Substitutions in a nanobody directed at a YgiT-type zinc finger domain protein

The target was a YgiT-type zinc finger domain protein from Oscillospiraceae.

Target sequence, possibly a single domain of the protein: MGCFFCKGTLKNSFTNHVVNLQNCIIIIKNVPCEECTQCGETFYSDDVAEQLEEIVNKFKKMVRDVAIFDYANMVA

Starting nanobody (VHH), numbered sequentially along the chain: QVQLVESGGGLAQAGGSLRLSCAASGRTFDLDRMAWFRQPPGKEREFVAAGRWRKGRTYYADSVKGRFTISRDNAKNTVYLQMNSLKPEDTAVYYCAAAGPINYGSTARFDYWGQGTQVTVSS

The two are predicted to dock like this:
């Protein structure tokens, strides 16, 4: 399937997911994704997106400045 | 939460123009993606245009390229859709949508949606 935005070819890749919250930044490294080879947009599967939301929701009140997690370590 | 309110819809003649506005309020600090979708009568909702403002990129459905322009007021959380050279086929309820910087699934996923504004284009 092509990129939703530009119709370019998607490839399997990994990306660092950065969430900017009002009082902190959460970075989840090495997240599996599909990346558009034309425009560079990244897309997560629904399962990965749910896991990212869970990680962020779990830690967003615990982080005061910056936290960095590795995706594989956060999934069972 | 983020709230989205569309305005500017109405009746236009074929060949005419309309400008839609979408104002975002609430916890908007991480919004990066804003988009317009539309639902024609009796059809599924379809993508119209999107912006990735922090990346400076815009995207358009083929059916509206060259006729519609998405833009943002840098000082406000407001996105516009300038609709020129309107056709009867553009008749639809137009929805504003917004999300943070991350695209989910094999298609873009938007977390926040407005209630829609009707655009009707007559011959």
């Amino acid at each position: 399937m092509g990129c939703f935005f530009c119709k370019g070819t998607l490839k399997n890749s990994f990306t660092n997911h950065v969430v900017n919250l009002q009082n902190c930044i959460i970075i989840i490294k090495n997240v599996p994704c599909e990346e558009c080879t034309q425009c560079g947009e990244t897309f997560y599967s629904d399962d990965v997106a749910e896991q990212l939301e869970e990680i962020v929701n779990k830690f967003k009140k615990m982080v005061r400045d910056v936290a960095i997690f590795d995706y594989a370590n956060m999934v069972a | 939460q983020v709230q989205l309110v569309e305005s500017g819809g109405g009746l236009a003649q074929a060949g005419g123009s309309l400008r839609l506005s979408c104002a975002a309020s609430g916890r908007t600090f991480d919004l990066d993606r804003m988009a317009w979708f539309r639902q024609p009568p009796g059809k599924e909702r379809e993508f119209v245009a999107a912006g990735r403002w922090r990346k400076g990129r815009t995207y358009y459905a083929d059916s509206v390229k060259g006729r519609f322009t998405i833009s943002r007021d840098n000082a406000k959380n407001t996105v516009y859709l300038q609709m020129n050279s309107l056709k009867p086929e553009d008749t639809a309820v137009y929805y504003c949508a917004a999300a943070g910087p991350i695209n989910y699934g094999s298609t873009a996923r938007f977390d926040y949606w407005g209630q829609g504004t009707q655009v009707t284009v007559s011959s």

Nothing was measured in the laboratory, and all structures and changes in binding are model predictions.

(1) The first variant changed nanobody Asp30 to Arg in CDR1, Lys55 to Arg in CDR2, and Ile102 to Pro and Tyr104 to Lys in CDR3. The parent sequence had no reliable placement on the target, so these residues had no known partners. Predicted affinity decreased, and the variant was discarded. It too lacked a reliable placement, leaving the loss unexplained.

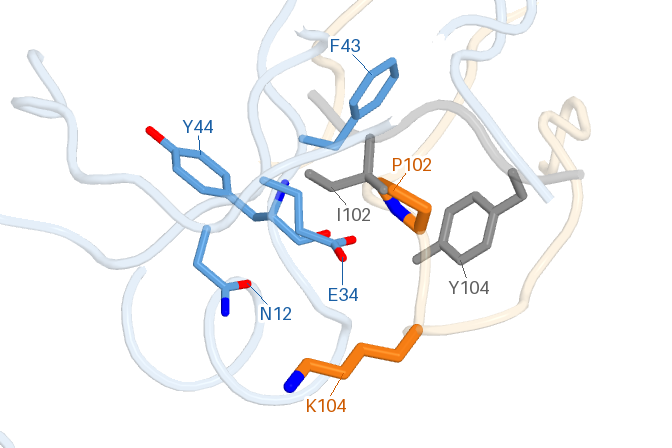
Ile102 to Pro and Tyr104 to Lys near target Glu34, Phe43 and Tyr44, with the parent laid onto the variant's pose (old side chains gray, new ones orange, target residues blue). Throughout, dashed lines are the polar contacts of just the one model drawn; the text goes by what most predictions agree on, which may be fewer bonds.

(2) Thr107 to Gly removed a CDR3 side chain with no established contacts. Predicted binding was essentially unchanged, and the parent was retained. The binding mode remained uncertain.

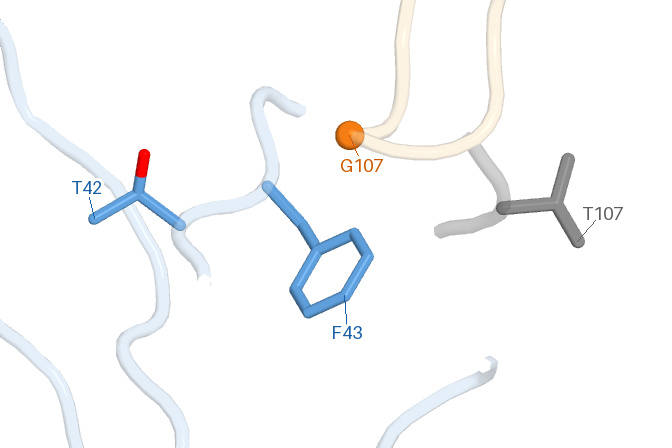
Thr107 to Gly near target Thr42 and Phe43, with the parent laid onto the variant's pose.

(3) Arg52 to Asn in CDR2 was combined with Asn103 to Met and Gly105 to Pro in CDR3, again at positions without assignable contacts. The variant ranked about level with the parent and was not kept. No trustworthy interface emerged.

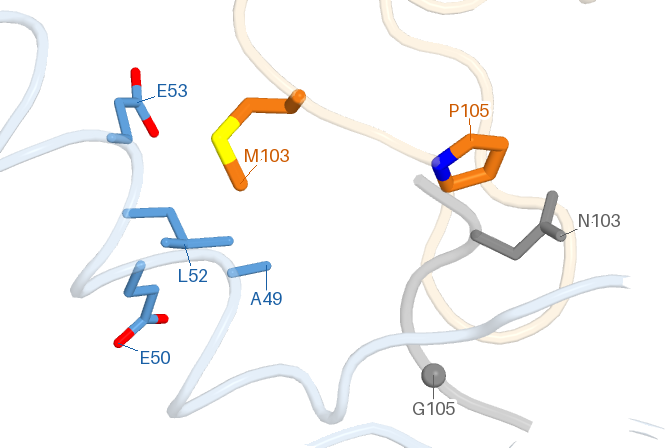
Asn103 to Met and Gly105 to Pro near target Ala49, Leu52 and Glu53, with the parent laid onto the variant's pose.

(4) Phe29 to Asn, Arg57 to Lys, Ile102 to Leu and Asn103 to Val altered all three loops of the still unplaced parent. The result was a predicted loss, and the substitutions were dropped. Without a dependable structure, no cause could be identified.

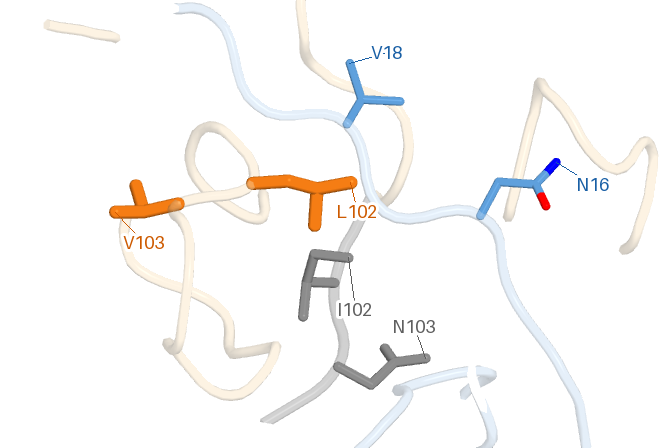
Asn103 to Val and Ile102 to Leu near target Asn16 and Val18, with the parent laid onto the variant's pose.

(5) Thr107 to Ile replaced a small polar residue, whose partners were still unknown, with a larger hydrophobic one. Predicted affinity stayed about the same, so the parent stood. Like glycine, isoleucine here failed to settle how the nanobody sat.

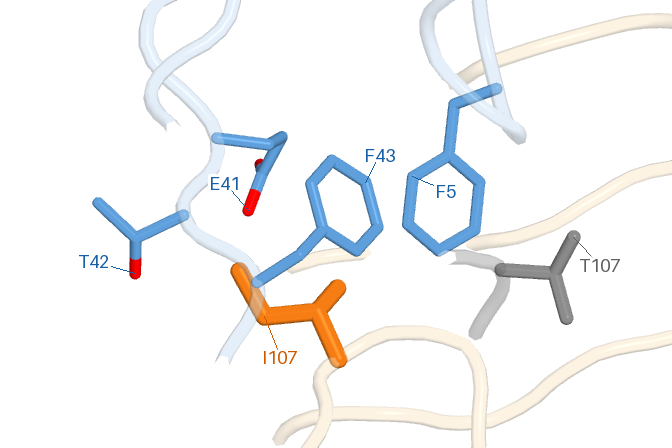
Thr107 to Ile near target Phe5, Glu41 and Phe43, with the parent laid onto the variant's pose.

(6) Arg33 to Tyr in CDR1 came with Arg52 to Asn and Tyr59 to Phe in CDR2 and Ser106 to Ala in CDR3. None of the old residues had defined contacts. Predicted binding was stronger, and this variant became the parent sequence. A credible interface now appeared, in which nanobody Tyr33 and Asn52 both lay against target Glu41 and hydrogen-bonded to it. Tyr33 also met target Phe5, while Phe59 covered target Phe5, Cys39 and Glu41. Ala106 only grazed the target's N-terminal residues, Leu10 and Phe43. Aromatic rings around Phe5 and hydrogen-bond donors around Glu41 probably anchored the complex. No single substitution could be credited, and Asn52 had not sufficed in the third variant.

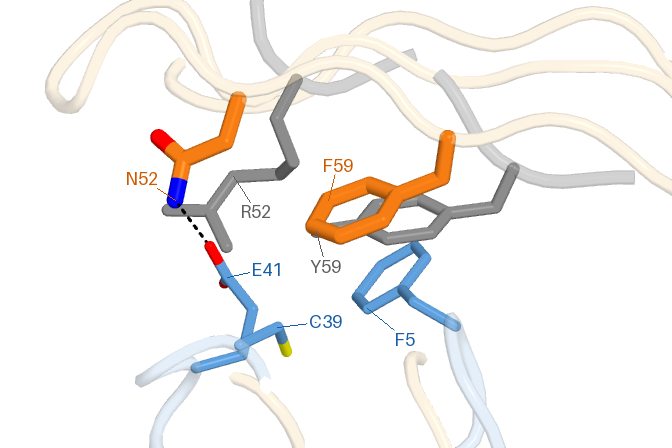
Tyr59 to Phe and Arg52 to Asn beside target Phe5, Cys39 and Glu41.

(7) Phe29 to Ile replaced a CDR1 ring that rested against target Asn20 and Leu21. There was little predicted change, and phenylalanine was retained. Isoleucine reached only Asn20. Elsewhere, nanobody Ile102 gained contact with target Glu53, while nanobody Thr107 and Ala108 lost target Phe4 and Phe5, respectively. The ring at position 29 thus seemed dispensable when another hydrophobic residue took its place.

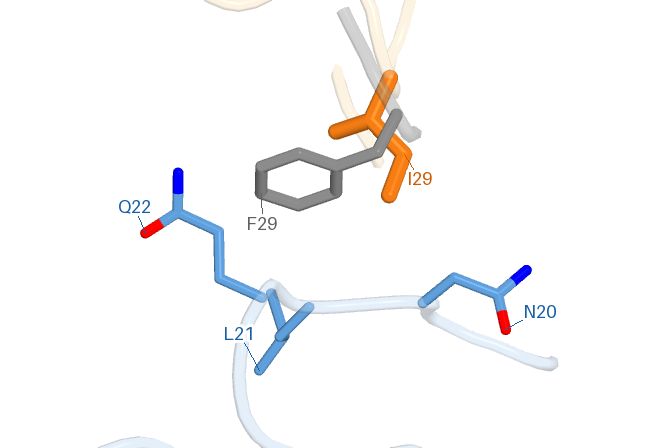
Phe29 to Ile beside target Asn20, Leu21 and Gln22.

(8) This variant carried Asp30 to Ser, Asn52 to Ser, Arg54 to Ile and Ala106 to Val. Of these, nanobody Asn52 had hydrogen-bonded to target Glu41. The other contacts were slight: Asp30 with target Asn20, Arg54 with Val18 and Asn20, and Ala106 around the target's N terminus. The variant ranked worse and was set aside. It could no longer be placed reliably. Serine may have been too short to reach Glu41, although the other substitutions could also have contributed.

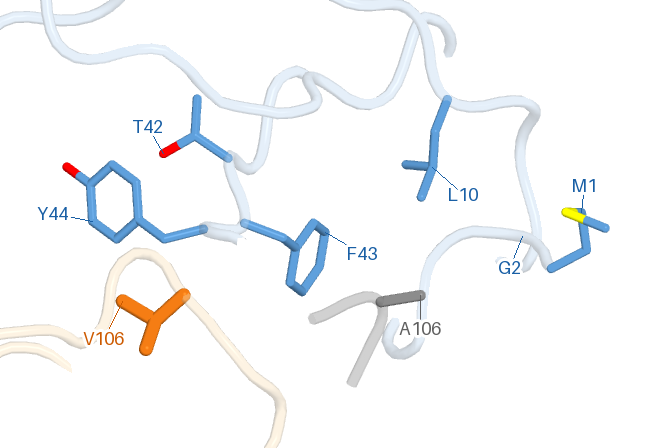
Ala106 to Val near target Met1, Leu10 and Phe43, with the variant laid onto the parent's pose.

(9) Tyr33 to Arg, Arg57 to His, Phe59 to Val and Gly105 to His were introduced together. Both nanobody rings had contacted target Phe5 and Glu41. Arg57 had formed a salt bridge with Glu41, touched target Gly40 and hydrogen-bonded to the Cys39 backbone, while Gly105 had made a backbone hydrogen bond with target Tyr44. The combination was expected to hurt binding and was not adopted. The binding mode became uncertain, plausibly because both rings were gone and histidine, shorter and mostly uncharged, was a poor replacement for Arg57.

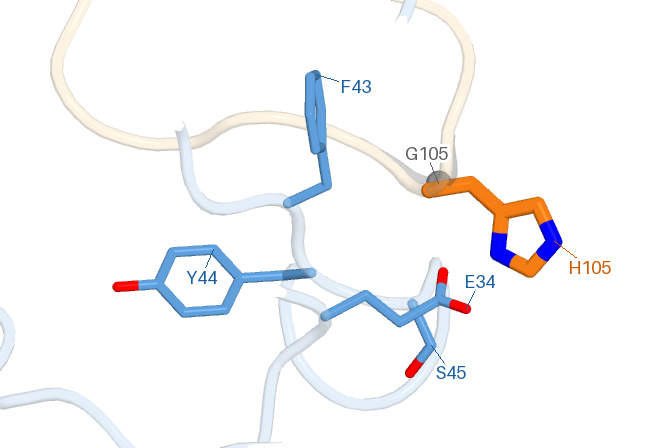
Gly105 to His near target Glu34, Phe43, Tyr44 and Ser45.

(10) Asp30 to Asn accompanied Tyr33 to Asp, Arg57 to Gly and Phe59 to Val. Asp30 had only brushed target Asn20, whereas the other three had surrounded target Glu41. A large predicted loss followed, and the parent was kept. No dependable interface remained. Removing the arginine and both rings, while putting a carboxylate where it could repel Glu41, probably dismantled the site.

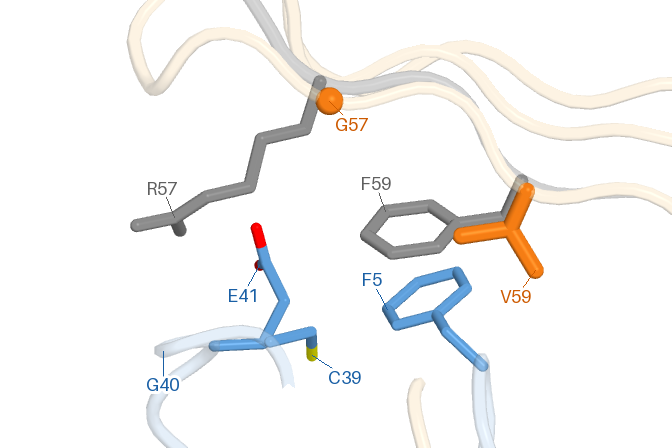
Phe59 to Val and Arg57 to Gly near target Phe5, Cys39, Gly40 and Glu41, with the variant laid onto the parent's pose.

(11) The substitutions were Asp30 to Leu, Asn52 to Tyr, Phe59 to Val and Ala106 to Ser. Nanobody Asn52 and Phe59 had both met target Glu41, with Phe59 also covering Phe5 and Cys39, while the other two were peripheral. Predicted affinity fell sharply, and the variant was abandoned. Its placement was again unreliable. Tyrosine may have crowded the site, and valine probably filled too little of it. Every variant with Val59 had ranked worse, though none tested it alone.

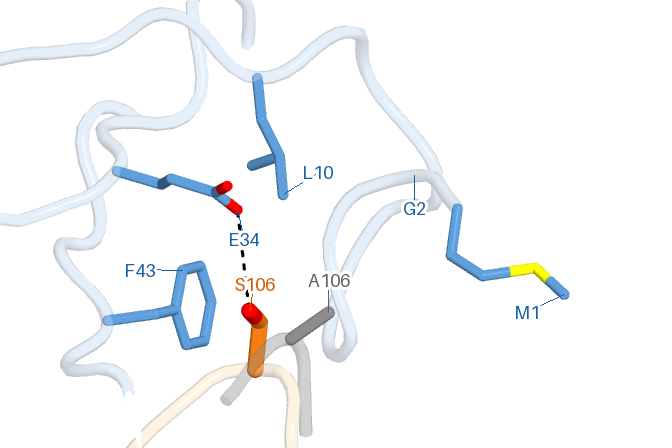
Ala106 to Ser near target Met1, Leu10, Glu34 and Phe43.

(12) Asn103 to Met was made on its own. This CDR3 asparagine had lain against target Phe43, hydrogen-bonded to the Thr42 backbone and paired its own backbone with that of Tyr44. Predicted affinity increased, and Met103 entered the parent sequence. Methionine kept the backbone pairing and contacted both target Phe5 and Phe43. The Thr42 bond disappeared, as did the contacts of nanobody Thr107 with target Phe4 and Ala108 with Phe5. A flexible nonpolar chain evidently suited the two aromatic rings better than an amide. The third variant had included Met103 without benefit, perhaps because it lacked an established interface or also carried Pro105.

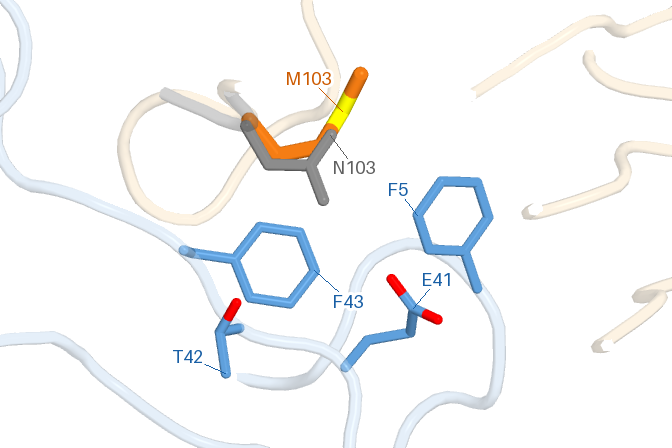
Asn103 to Met among target Phe5, Glu41, Thr42 and Phe43.

(13) Arg54 to Lys was joined by Tyr104 to Arg and Gly105 to Thr. Nanobody Arg54 had made only marginal contact with target Val18 and Asn20. Tyr104 had touched Ala49 and hydrogen-bonded to Glu53 on a target helix, and Gly105 had bonded to the Tyr44 backbone. The variant ranked better, and all three substitutions were carried forward. Lys54 now hydrogen-bonded to the Val18 backbone. Arg104 kept the Ala49 contact and formed salt bridges with target Asp46 and Glu53. Thr105 preserved the Tyr44 bond while lying against, and hydrogen-bonding to, target Glu34. Nanobody Ile102 lost contact with Tyr44, and nanobody Arg109 lost its salt bridge to Asp46. A positive charge and a hydroxyl probably complemented this acidic surface, though their contributions were not separated from that of Lys54.

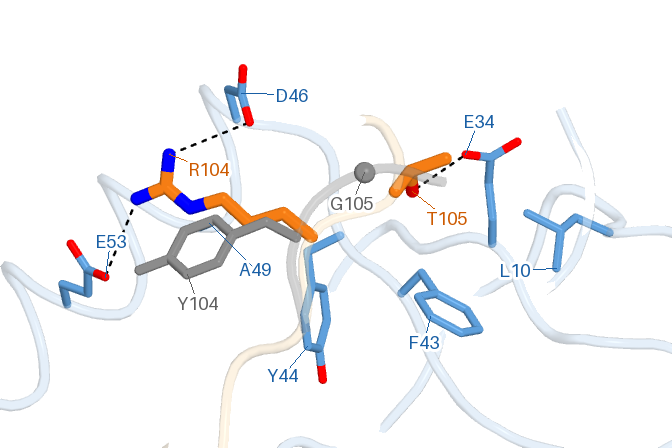
Tyr104 to Arg and Gly105 to Thr beside target Glu34, Tyr44, Asp46, Ala49 and Glu53.

(14) Arg27 to Gln in CDR1 was combined with Thr105 to Pro and Thr107 to Trp. Only Thr105 had held steady contacts, with target Glu34 and Tyr44. Predicted binding was weaker, so the parent was unchanged. Pro105 rested against target Phe43 but made neither hydrogen bond, Trp107 skimmed target Phe4, and Gln27 stayed clear. Nanobody Ile102 regained Tyr44, while Pro101 lost target Val19. Proline, which lacks both a hydroxyl and a backbone NH, was the likeliest cause.

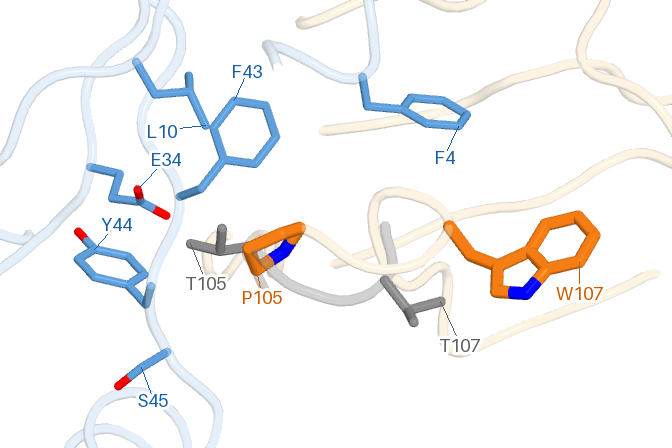
Thr105 to Pro and Thr107 to Trp near target Phe4, Glu34, Phe43 and Tyr44.

(15) Arg27 to Gln and Thr105 to Pro recurred, now with Ala106 to Asp. Arg27 had no lasting partner, Thr105 had bonded to target Glu34 and Tyr44, and Ala106 had grazed target Met1. This was also a predicted loss and was discarded. The changes around Pro105 repeated those of the previous variant. In addition, Asp106 found no steady partner, and nanobody Arg104 lost its bridge to target Glu53. The repetition strengthened the case against proline without isolating it.

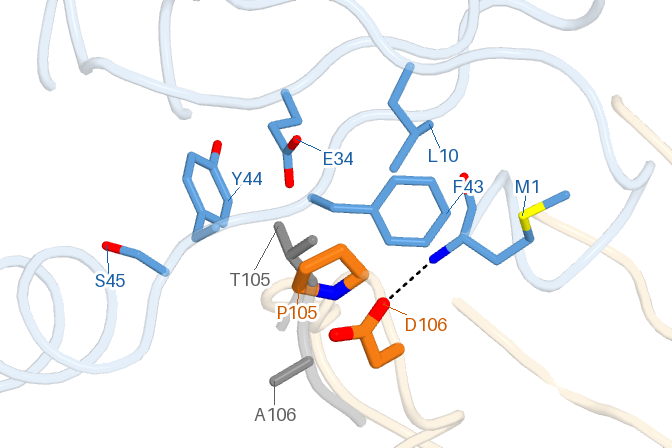
Thr105 to Pro and Ala106 to Asp near target Met1, Glu34, Phe43 and Tyr44.

(16) Phe29 to Ser, Asp30 to Arg, Arg57 to Lys and Phe59 to Tyr were made together. In this parent, Phe29 lay against target Leu21 and Gln22, and Asp30 brushed Asn20. Arg57 engaged target Cys39, Gly40 and Glu41, and Phe59 covered Phe5, Cys39 and Glu41. The variant ranked far worse and was not kept. Ser29 made no steady contact, and Arg30 only skimmed Asn20 and Leu21. Lys57 kept the Cys39 backbone bond but lost Gly40 and the Glu41 salt bridge. Tyr59 retained the ring's contacts and added a hydrogen bond to Glu41, and nanobody Lys55 gained one to the Gly40 backbone. Nanobody Pro101 lost target Val19, and Thr105 no longer lay against Glu34. The missing salt bridge and lost hydrophobic contacts probably outweighed the new bonds.

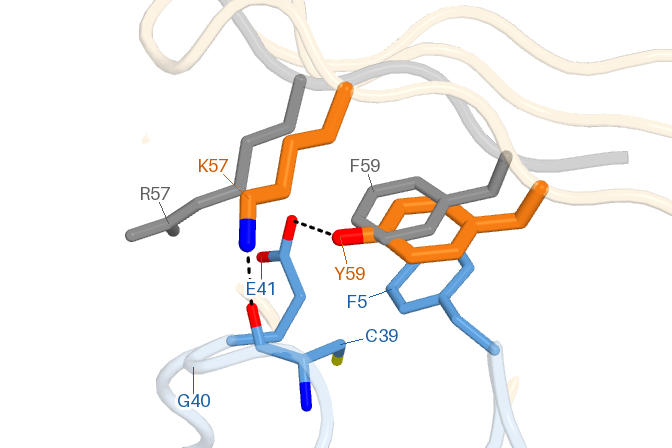
Phe59 to Tyr and Arg57 to Lys beside target Phe5, Cys39, Gly40 and Glu41.

The best design was the thirteenth variant, which carried Arg33 to Tyr, Arg52 to Asn, Arg54 to Lys, Tyr59 to Phe, Asn103 to Met, Tyr104 to Arg, Gly105 to Thr and Ser106 to Ala. It ranked far better than the starting nanobody, and its interface was predicted with moderate confidence.

Final sequence: QVQLVESGGGLAQAGGSLRLSCAASGRTFDLDYMAWFRQPPGKEREFVAAGNWKKGRTFYADSVKGRFTISRDNAKNTVYLQMNSLKPEDTAVYYCAAAGPIMRTATARFDYWGQGTQVTVSS

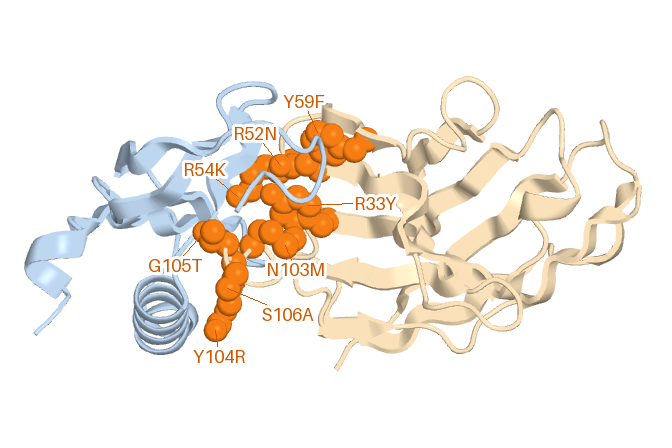
The whole final complex, with the target pale blue, the nanobody pale orange and side chains that differ from the start as orange spheres.

The predictions favored a binder that covers the target's exposed phenylalanines with nonpolar side chains. Nanobody Tyr33, Ala50, Phe59, Met103 and Phe110 gathered around target Phe5, with Met103 also reaching Phe43. Framework Phe37 and Phe47 joined Ala108 against target Phe4. Further contact came from nanobody Phe29 at target Leu21 and Gln22, Pro101 at His17 and Val19, and Ile102 at Ala49 and Leu52. Of these, only Met103 was a gain shown by a single substitution.

The modelled interface also favored donors and positive charges facing the target's acidic residues: Tyr33, Asn52 and Arg57 for Glu41, Arg104 for Asp46 and Glu53, and Thr105 for Glu34. Backbone hydrogen bonds tied nanobody positions 103 and 105 to target Tyr44, and Lys54 bonded to the target backbone at Val18. Although the evidence came from combined substitutions, the predictions argued against removing the rings at positions 33 and 59, replacing Asn52 or Arg57, and placing a small polar residue at position 29 or proline at position 105.